A helical surface that mixes aliphatic and aromatic side chains with amides and charged groups poses a double problem: a binder must shield the nonpolar parts from water without leaving polar groups buried and unpaired. The site examined here, on a pectinesterase inhibitor domain-containing protein from Triticum, was such a surface, and its partner was a 71-residue minibinder with three helices.

The target sequence was: MGVNNAYGAIHDIERLLAKPDTDAKTKVALGQCQGLYDNMKFAFAGAYDEINGRNYAAGKEEAAKAIFLAHQCDDAFEKAAVPSPLKQRSLYSVQTEIVCTAITNLIK

The starting binder sequence was: DLYYLSKEEREELIKIAEEFVKEAREAKDEKEKEKAARKLIKKMRAVNGDDDDDDDVDDGLFHFLLRLVKP

Predicted starting complex, target first:
Amino acid sequence: MGVNNAYGAIHDIERLLAKPDTDAKTKVALGQCQGLYDNMKFAFAGAYDEINGRNYAAGKEEAAKAIFLAHQCDDAFEKAAVPSPLKQRSLYSVQTEIVCTAITNLIK
Amino acid sequence: DLYYLSKEEREELIKIAEEFVKEAREAKDEKEKEKAARKLIKKMRAVNGDDDDDDDVDDGLFHFLLRLVKP
């Protein structure tokens, strides 16, 4: 689920921060996103646990928090006027949330 | 610009989810449910044109989908 995507994004952030040719504005935004993706990891793990316990409303709430954190990370890059290297991670998280929400709505 | 997907893209994702639930309900065995889950993941990725990613990274979503449709 989205936890694996969040772990992948954290690895990508660490890799880009270690590169000497990553520009300073991008490094600042990546630093902000490290904290956001760490919180996103926990939010998706919580959503997974709630849905496994058939607590679909609570699970949807946690997933929505995770999506908001992805949005805040992309905003950091937009405000810095640099392209986000994490855009695909954000898109995948949103797609996963939409699909999983739709499936849970259809399951009686 | 804070939204990642158009209304049309969101509607397509909902259609993909509906198709998955139908296919999982009609599935005769676990192999058919697995096929439906892999199809959903492939179609979901195609919506944003992301067909170049490492498919092995997403085993968590695959297993989550199968858990959702267990009786």
């Amino acid at each position: 689920m989205g936890v694996n995507n969040a772990y992948g994004a954290i690895h990508d952030i660490e890799r880009l921060l270690a590169k000497p040719d990553t520009d300073a504005k991008t490094k600042v935004a990546l630093g902000q996103c490290q904290g956001l993706y760490d919180n996103m990891k926990f939010a998706f793990a919580g959503a997974y646990d709630e849905i496994n316990g058939r607590n679909y409303a609570a699970g949807k709430e946690e997933a929505a928090k995770a999506i908001f954190l992805a949005h805040q990370c992309d905003d950091a890059f937009e405000k810095a006027a640099v392209p986000s290297p994490l855009k695909q991670r954000s898109l995948y998280s949103v797609q996963t949330e939409i699909v999983c929400t739709a499936i849970t709505n259809l399951i009686k | 610009d804070l939204y990642y997907l158009s209304k049309e893209e969101r509607e397509e994702l909902i259609k993909i989810a509906e198709e998955f639930v139908k296919e999982a309900r009609e599935a005769k065995d676990e192999k058919e449910k697995e096929k439906a889950a892999r199809k959903l993941i492939k179609k979901m990725r195609a919506v944003n044109g992301d067909d170049d990613d490492d498919d092995d990274v997403d085993d968590g979503l695959f297993h989550f989908l199968l858990r959702l449709v267990k009786p």

All structures were generated by a model, and the effects on binding were predicted from them rather than measured. Each design was compared with the baseline, the best binder obtained up to that point.

The first design, Glu18→Asp/Leu40→Glu, altered a helix 1 glutamate that lay against target Leu106 and a helix 2 leucine that met target Val99. According to the model, the pair probably lowered affinity. The variant could not be placed reliably on the target. A carboxylate beside a valine would plausibly be costly, although the shortening at position 18 may also have contributed.

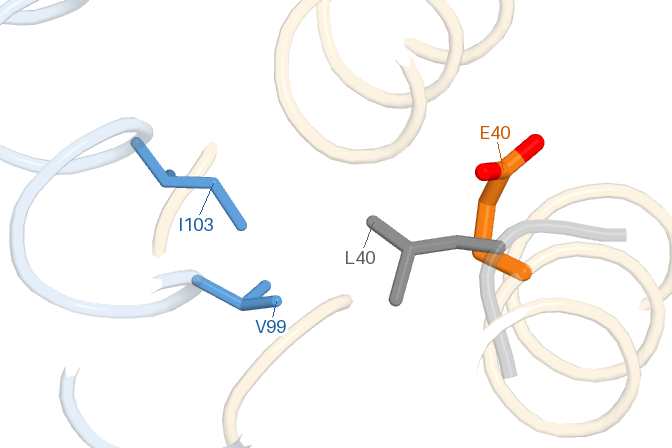
Leu40→Glu is shown with target Val99 and Ile103, with the old side chain in gray, the new one in orange and target residues in blue. Here and below, any dashes link polar atoms that lie close in one sampled model; the text follows the consensus of the predictions, so the two can differ.

Tyr4→Glu/Asp58→Pro replaced two hydrogen-bonding residues. The tyrosine, in the N-terminal loop, bonded to target Asp74 and touched His71, Lys87, Ser90, Leu91 and Val94 around it, while the helix 3 aspartate bonded to target Tyr92. With these substitutions the binder was predicted to be a looser partner. Glu4 made no stable contact, and Pro58 touched Tyr92 without bonding to it, so either loss could have been responsible.

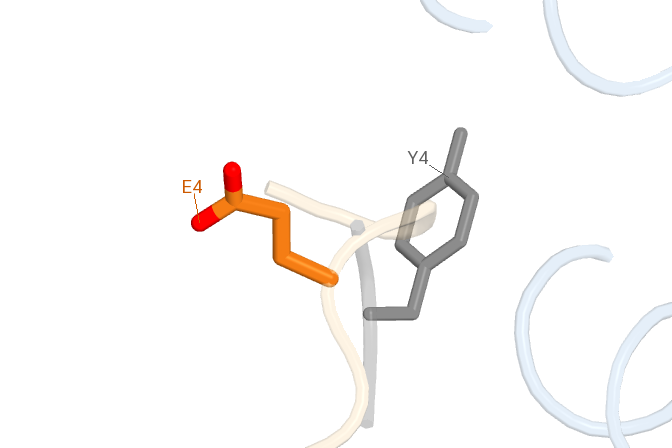
Tyr4→Glu is shown with the old binder superposed on the new pose and no target residue near enough to draw.

Tyr4→His/Ala17→Ile changed the same tyrosine along with a helix 1 alanine that faced target Val99 and Ile103. The modelled interaction suffered severely, and no dependable binding geometry emerged. The smaller, more polar ring may have covered the tyrosine's site poorly, or the branched isoleucine may have crowded the helices apart.

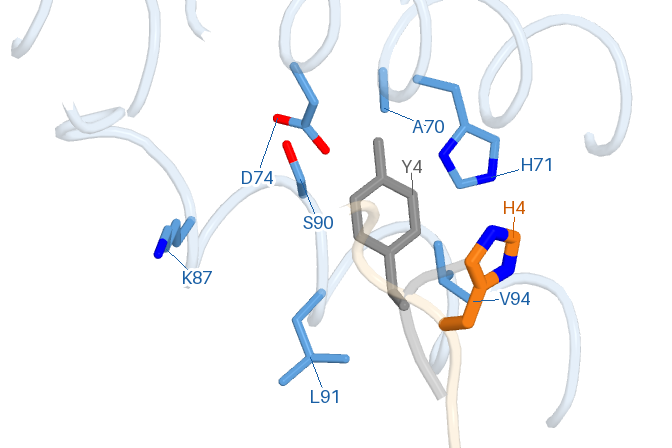
Tyr4→His is shown with target Ala70, His71, Asp74, Lys87, Ser90, Leu91 and Val94.

Glu18→Lys/Gly49→Asp reversed the charge beside target Leu106 and replaced a loop glycine that had no lasting contact. The variant was expected to keep the affinity of the baseline. Lys18 still rested on Leu106 and Asp49 remained free, suggesting that the leucine was served by the methylene groups at position 18 more than by the charge.

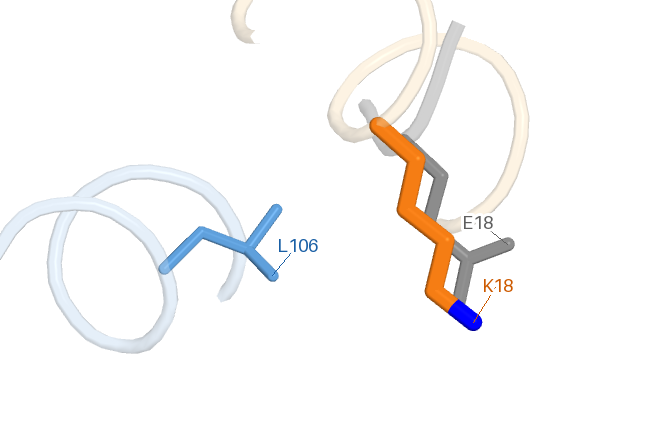
Glu18→Lys is shown beside target Leu106.

In Leu2→Ser/Phe64→Ala, the binder gave up a leucine touching target His71 and a helix 3 ring set among target Met1, Tyr48, Ile51 and Cys100. The model indicated that affinity was probably unaltered. Ser2 disengaged, Ala64 reached only Tyr48, and binder Asp58 left target Tyr92. New contacts may have compensated, since binder Tyr3, Leu65 and Arg67 engaged target His71, Ile103 and Tyr48, respectively.

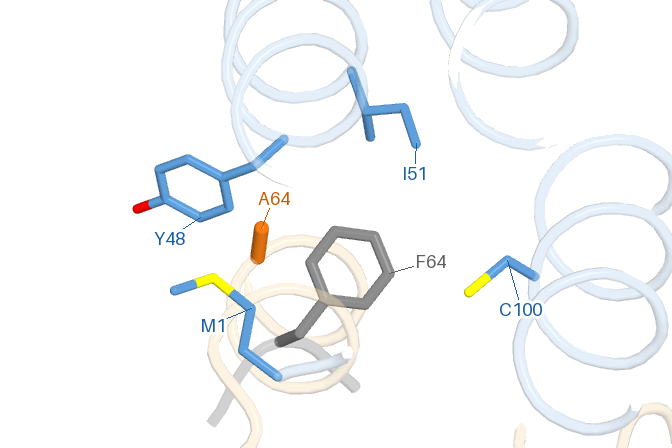
Phe64→Ala is shown with target Met1, Tyr48, Ile51 and Cys100.

Leu2→Ile/Gly60→Tyr exchanged that leucine for its isomer and enlarged a helix 3 glycine that grazed target Met1 and Asn4. The result was predicted to be neither a tighter nor a looser partner. Tyr60 lay against target Val3, Asn4 and Tyr48, while binder Tyr3 took over His71 from position 2. The added aromatic packing thus came with no evident net gain.

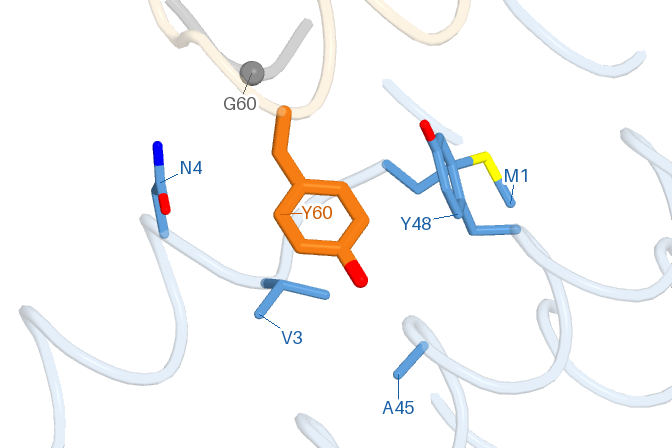
Gly60→Tyr is shown with target Met1, Val3, Asn4, Ala45 and Tyr48.

Glu18→Lys/Asp50→Glu combined the charge reversal beside target Leu106 with the lengthening of a loop acid that brushed target Gln88. The computed interaction was essentially unaffected. Glu50 found no regular partner, and Lys18 again preserved the leucine contact, consistent with tolerance of either charge there.

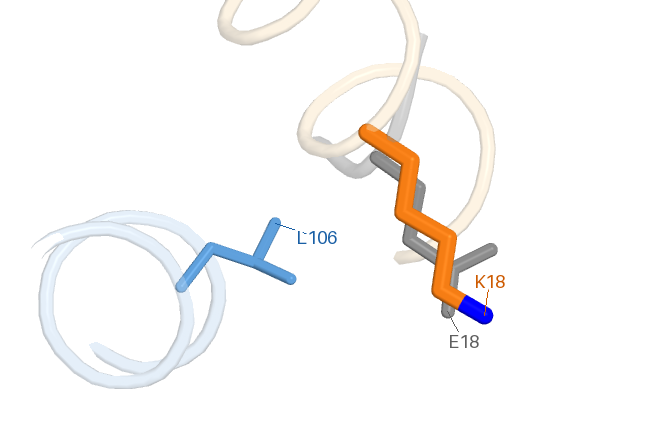
Glu18→Lys is shown with target Leu106.

Leu2→Ile/Phe64→Arg revisited the leucine on target His71 and the ring among target Met1, Tyr48, Ile51 and Cys100. This variant was predicted to lose affinity. Arg64 retained Met1 and hydrogen-bonded to target Asn4 but abandoned the other three residues. Ile2 made no stable contact, and binder Tyr4 lost part of its packing. A charged guanidinium group probably suited the largely nonpolar patch poorly, although its effect was not isolated.

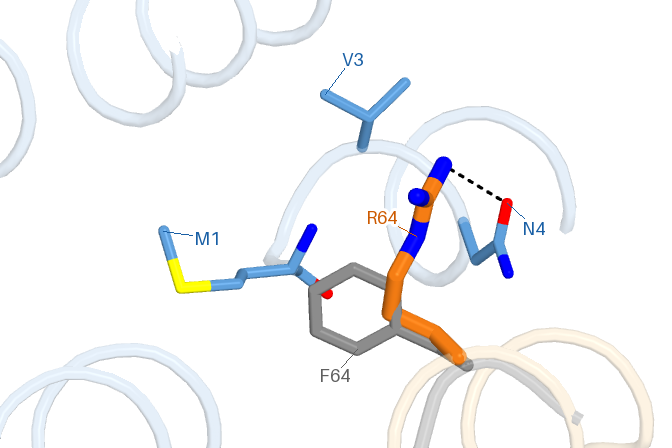
Phe64→Arg is shown with target Met1, Val3 and Asn4, with the old binder superposed on the new pose.

Tyr3→Lys/Asp59→Glu changed residues in the N-terminal loop and helix 3, neither of which engaged the target consistently. According to the model, the pair probably raised affinity, and it became the baseline. Lys3 formed salt bridges with target Asp75 and Glu78, whereas Glu59 only skimmed target Asn4. Charge complementarity was the likeliest explanation, though the substitutions were not tested separately.

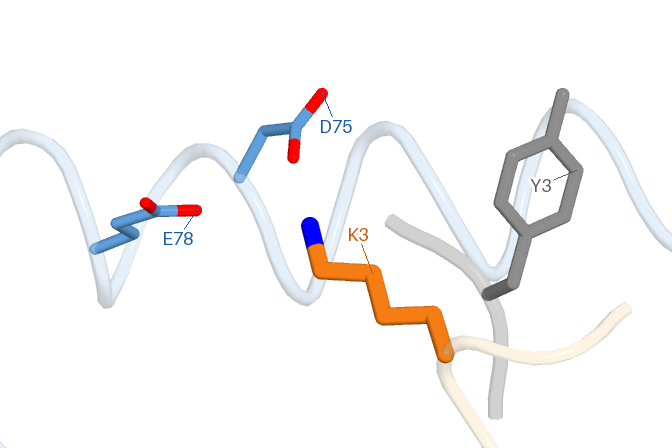
Tyr3→Lys is shown with target Asp75 and Glu78.

On this background, Asp56→Ala/Lys70→Asn removed two charges from helix 3, where the aspartate had no persistent contact and the lysine lightly touched target Arg54. The binder was predicted to remain an equivalent partner. Neither new residue engaged the target, so both charges appeared dispensable.

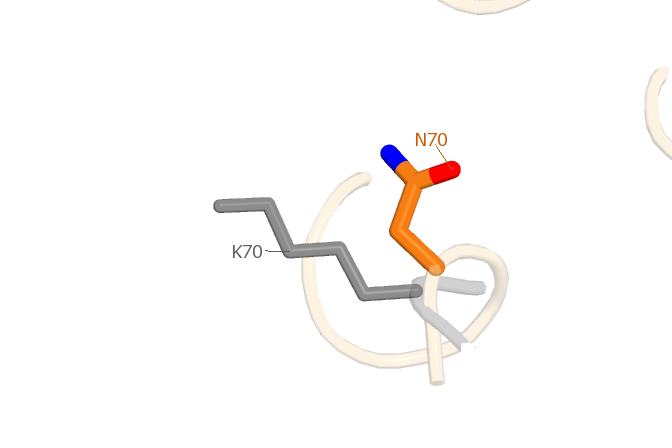
Lys70→Asn is shown with no target residue near enough to draw.

Lys70→Asn/Pro71→Gln replaced the same lysine near target Arg54 together with the unengaged C-terminal proline. The modelled interaction benefited, and both substitutions were carried forward. Asn70 stayed free, but Gln71 lay along Arg54 and hydrogen-bonded to target Tyr56 and the backbone of target Ile51. Its amide, able both to donate and to accept hydrogen bonds, plausibly secured the end of the chain.

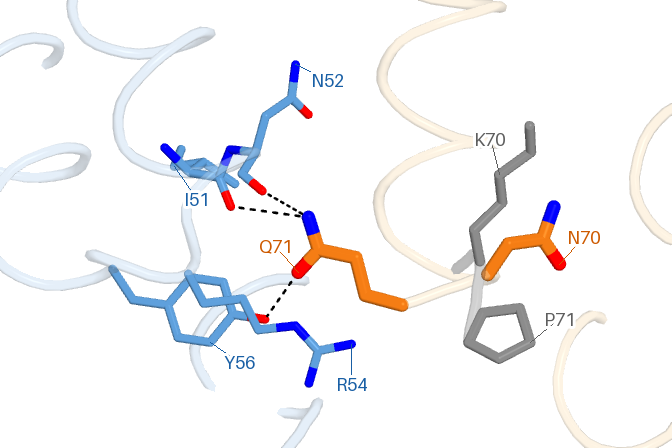
Pro71→Gln and Lys70→Asn are shown with target Ile51, Asn52, Arg54 and Tyr56.

Asp1→Glu/Leu13→Phe enlarged an aspartate hydrogen-bonded to target His71 and a helix 1 leucine seated on target Gln95, Ile98 and Val99. The variant showed a large loss of predicted affinity. Glu1 released His71 and Phe13 no longer reached Ile98, while Gln95 lost its packing with binder Leu5 and its bond to the backbone of binder Met44. The rigid ring may have disturbed a close fit, compounding the lost terminal bond.

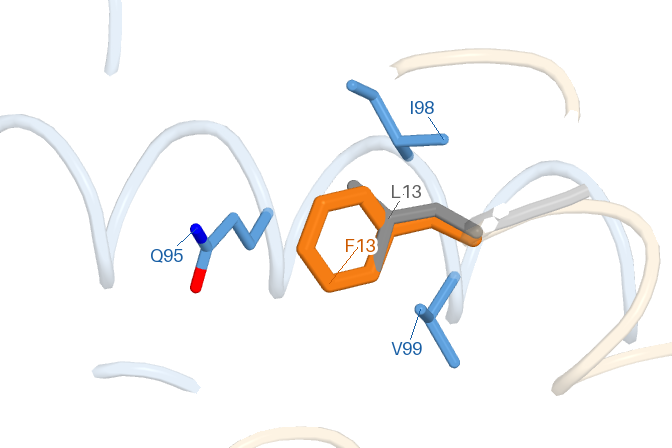
Leu13→Phe is shown with target Gln95, Ile98 and Val99.

Phe64→Leu/Arg67→Ile altered the ring that spanned target Met1, Tyr48, Ile51 and Cys100 and, one turn along, an arginine lying against target Asn52. The model indicated that affinity probably fell. Leu64 kept all those partners except Cys100, Ile67 touched Tyr48 and Asn52, and binder Ala17 parted from target Ile103. Because alanine at position 64 had also lost Cys100 without a net penalty, that loss was an insufficient explanation.

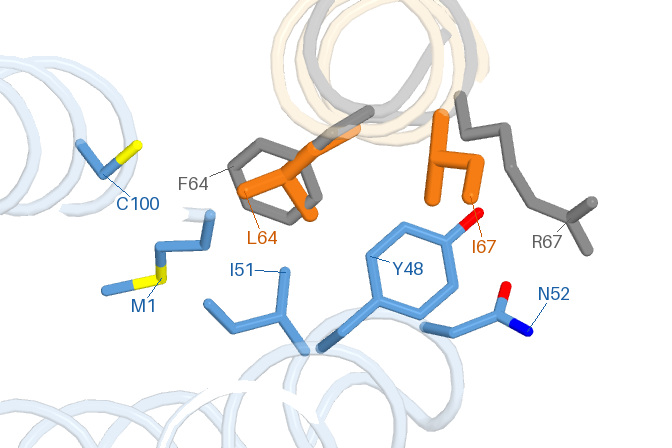
Phe64→Leu and Arg67→Ile are shown with target Met1, Tyr48, Ile51, Asn52 and Cys100.

Arg45→Leu/Arg67→Ile replaced a helix 2 arginine in marginal contact with target Tyr92 and the arginine on target Asn52. So modified, the binder was expected to be about as tight a partner as the baseline. Leu45 settled against Tyr92 and Ile67 against target Tyr48, and this nonpolar packing may have balanced the loss of the arginines.

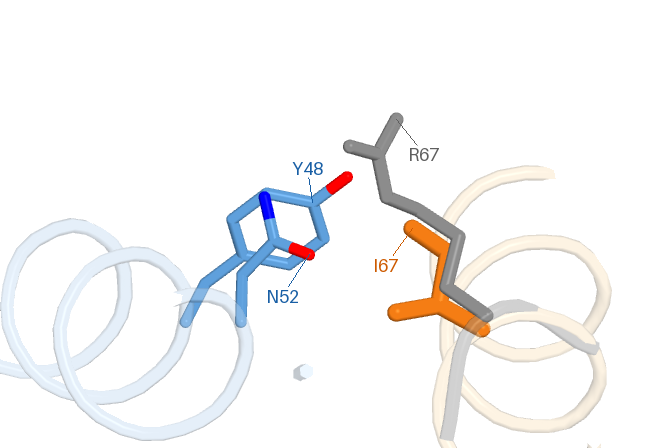
Arg67→Ile is shown with target Tyr48 and Asn52.

His63→Met/Arg67→Ile paired the same change near target Asn52 with replacement of a helix 3 histidine that lacked a regular partner. The computed interaction suffered greatly. Met63 remained unengaged, and Ile67 again shifted to target Tyr48. These contacts did not explain the size of the decline.

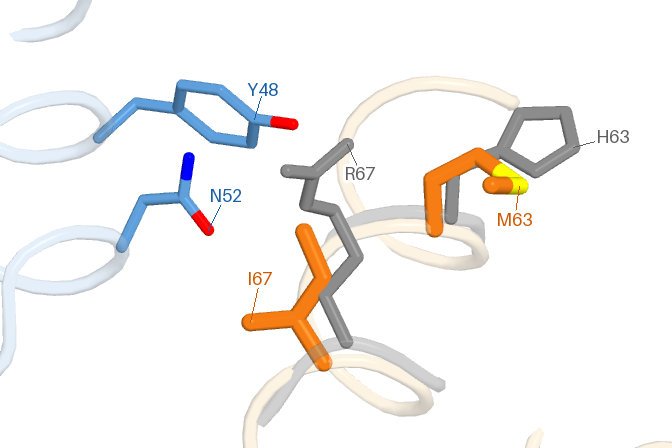
Arg67→Ile and His63→Met are shown with target Tyr48 and Asn52.

Asp50→Val/His63→Met placed nonpolar side chains at two positions with no stable target contact in the baseline. The variant was predicted to retain its affinity. Neither new residue engaged the target, and the result suggested that Met63 alone had not caused the preceding decline.

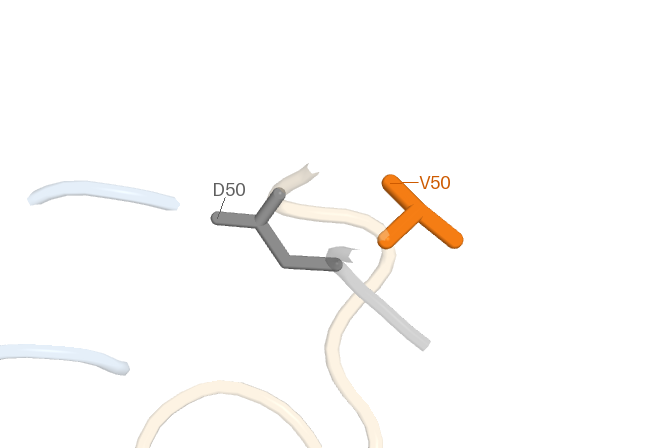
Asp50→Val is shown with no target residue within drawing range.

Asp51→Glu/Asp56→Ala modified two unengaged acids, one in the loop after helix 2 and one in helix 3. According to the model, affinity probably did not change. The replacements likewise made no lasting contact, which presumably accounted for the result.

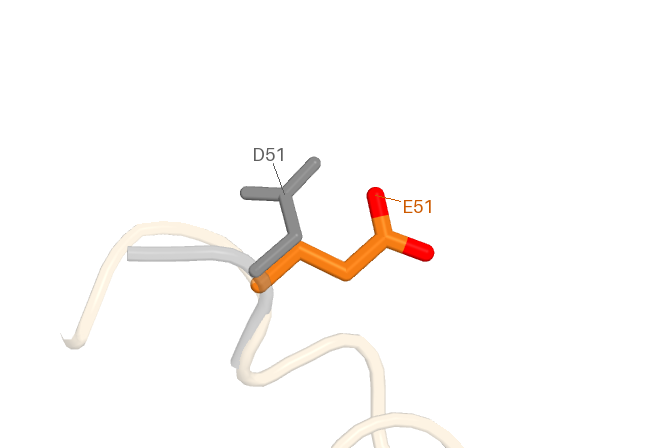
Asp51→Glu is shown with no target residue near enough to draw.

Asp58→Met/Gln71→Leu exchanged the aspartate bonded to target Tyr92 and the glutamine bonded to target Ile51 and Tyr56. The binder was predicted to become a much looser partner. Met58 disengaged, and Leu71 made only a backbone hydrogen bond with target Arg54. Neither side chain could reproduce the original bonds, and contacts gained elsewhere, including a salt bridge from binder Asp54 to target Arg89, apparently did not compensate.

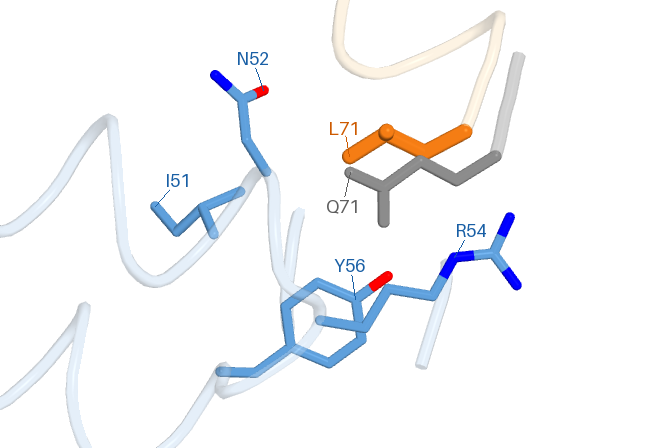
Gln71→Leu is shown with target Ile51, Asn52, Arg54 and Tyr56.

Asp50→Val/Asp52→Val replaced two aspartates of the acidic loop, neither in sustained contact with the target. The modelled interaction benefited, and the design became the baseline. Val50 lay on target Leu91 and Tyr92, Val52 met target Gln88, Arg89 and Tyr92, and binder Asp51 gained a backbone hydrogen bond with Gln88. Since Val50 had stayed free when paired with Met63, the two valines may have acted together to draw the loop onto the target.

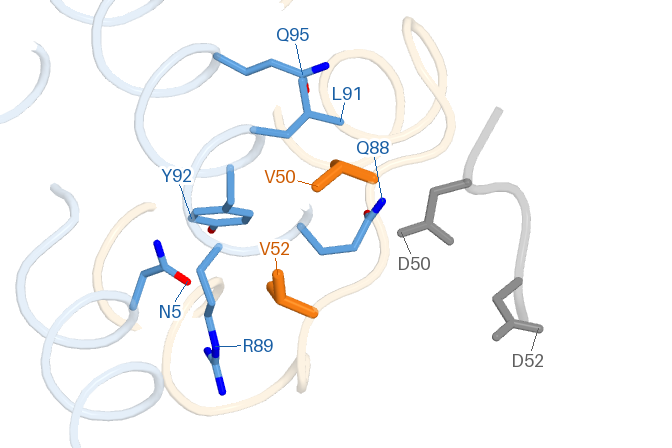
Asp52→Val and Asp50→Val are shown with target Asn5, Gln88, Arg89, Leu91, Tyr92 and Gln95, with the old binder superposed on the new pose.

This design was the best overall. It carried Tyr3→Lys/Asp50→Val/Asp52→Val/Asp59→Glu/Lys70→Asn/Pro71→Gln, had a confidently modelled interface, and was predicted to bind far better than the starting binder.

Its sequence was: DLKYLSKEEREELIKIAEEFVKEAREAKDEKEKEKAARKLIKKMRAVNGVDVDDDDVDEGLFHFLLRLVNQ

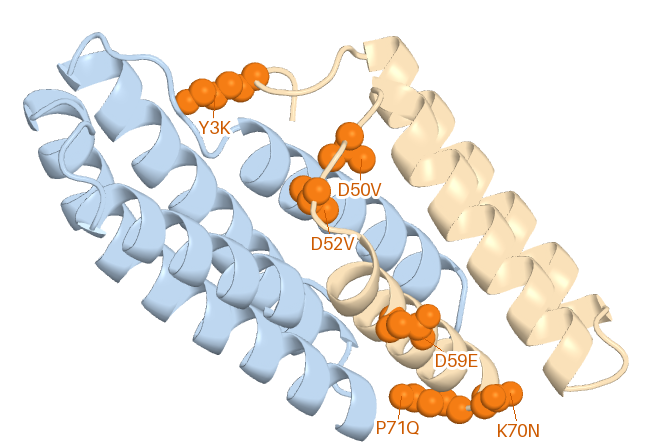
The whole complex is shown with the target in pale blue, the binder in pale orange and the side chains that differ from the start as orange spheres.

Taken together, the predictions favored a nonpolar core in which binder Leu13, Ala17, Phe20, Val21, Leu40, Met44 and Leu68 covered the target surface around Val99 and Ile103. Around it they favored tyrosine at position 4, a cation at position 3 facing target Asp75, and small hydrophobic residues at both 50 and 52 near target Tyr92. Hydrogen-bonding side chains were preferred at positions 1, 58 and 71, opposite target His71, Tyr92 and Tyr56, respectively. Binder Phe64 and Arg67 were best retained, although some replacements were tolerated, and position 18 accepted a long side chain of either charge. With the caveat that every substitution was assessed in a pair, the predictions disfavored charge at positions 40 and 64, added bulk at 13 and 17, and removal of the hydrogen bonds surrounding the core.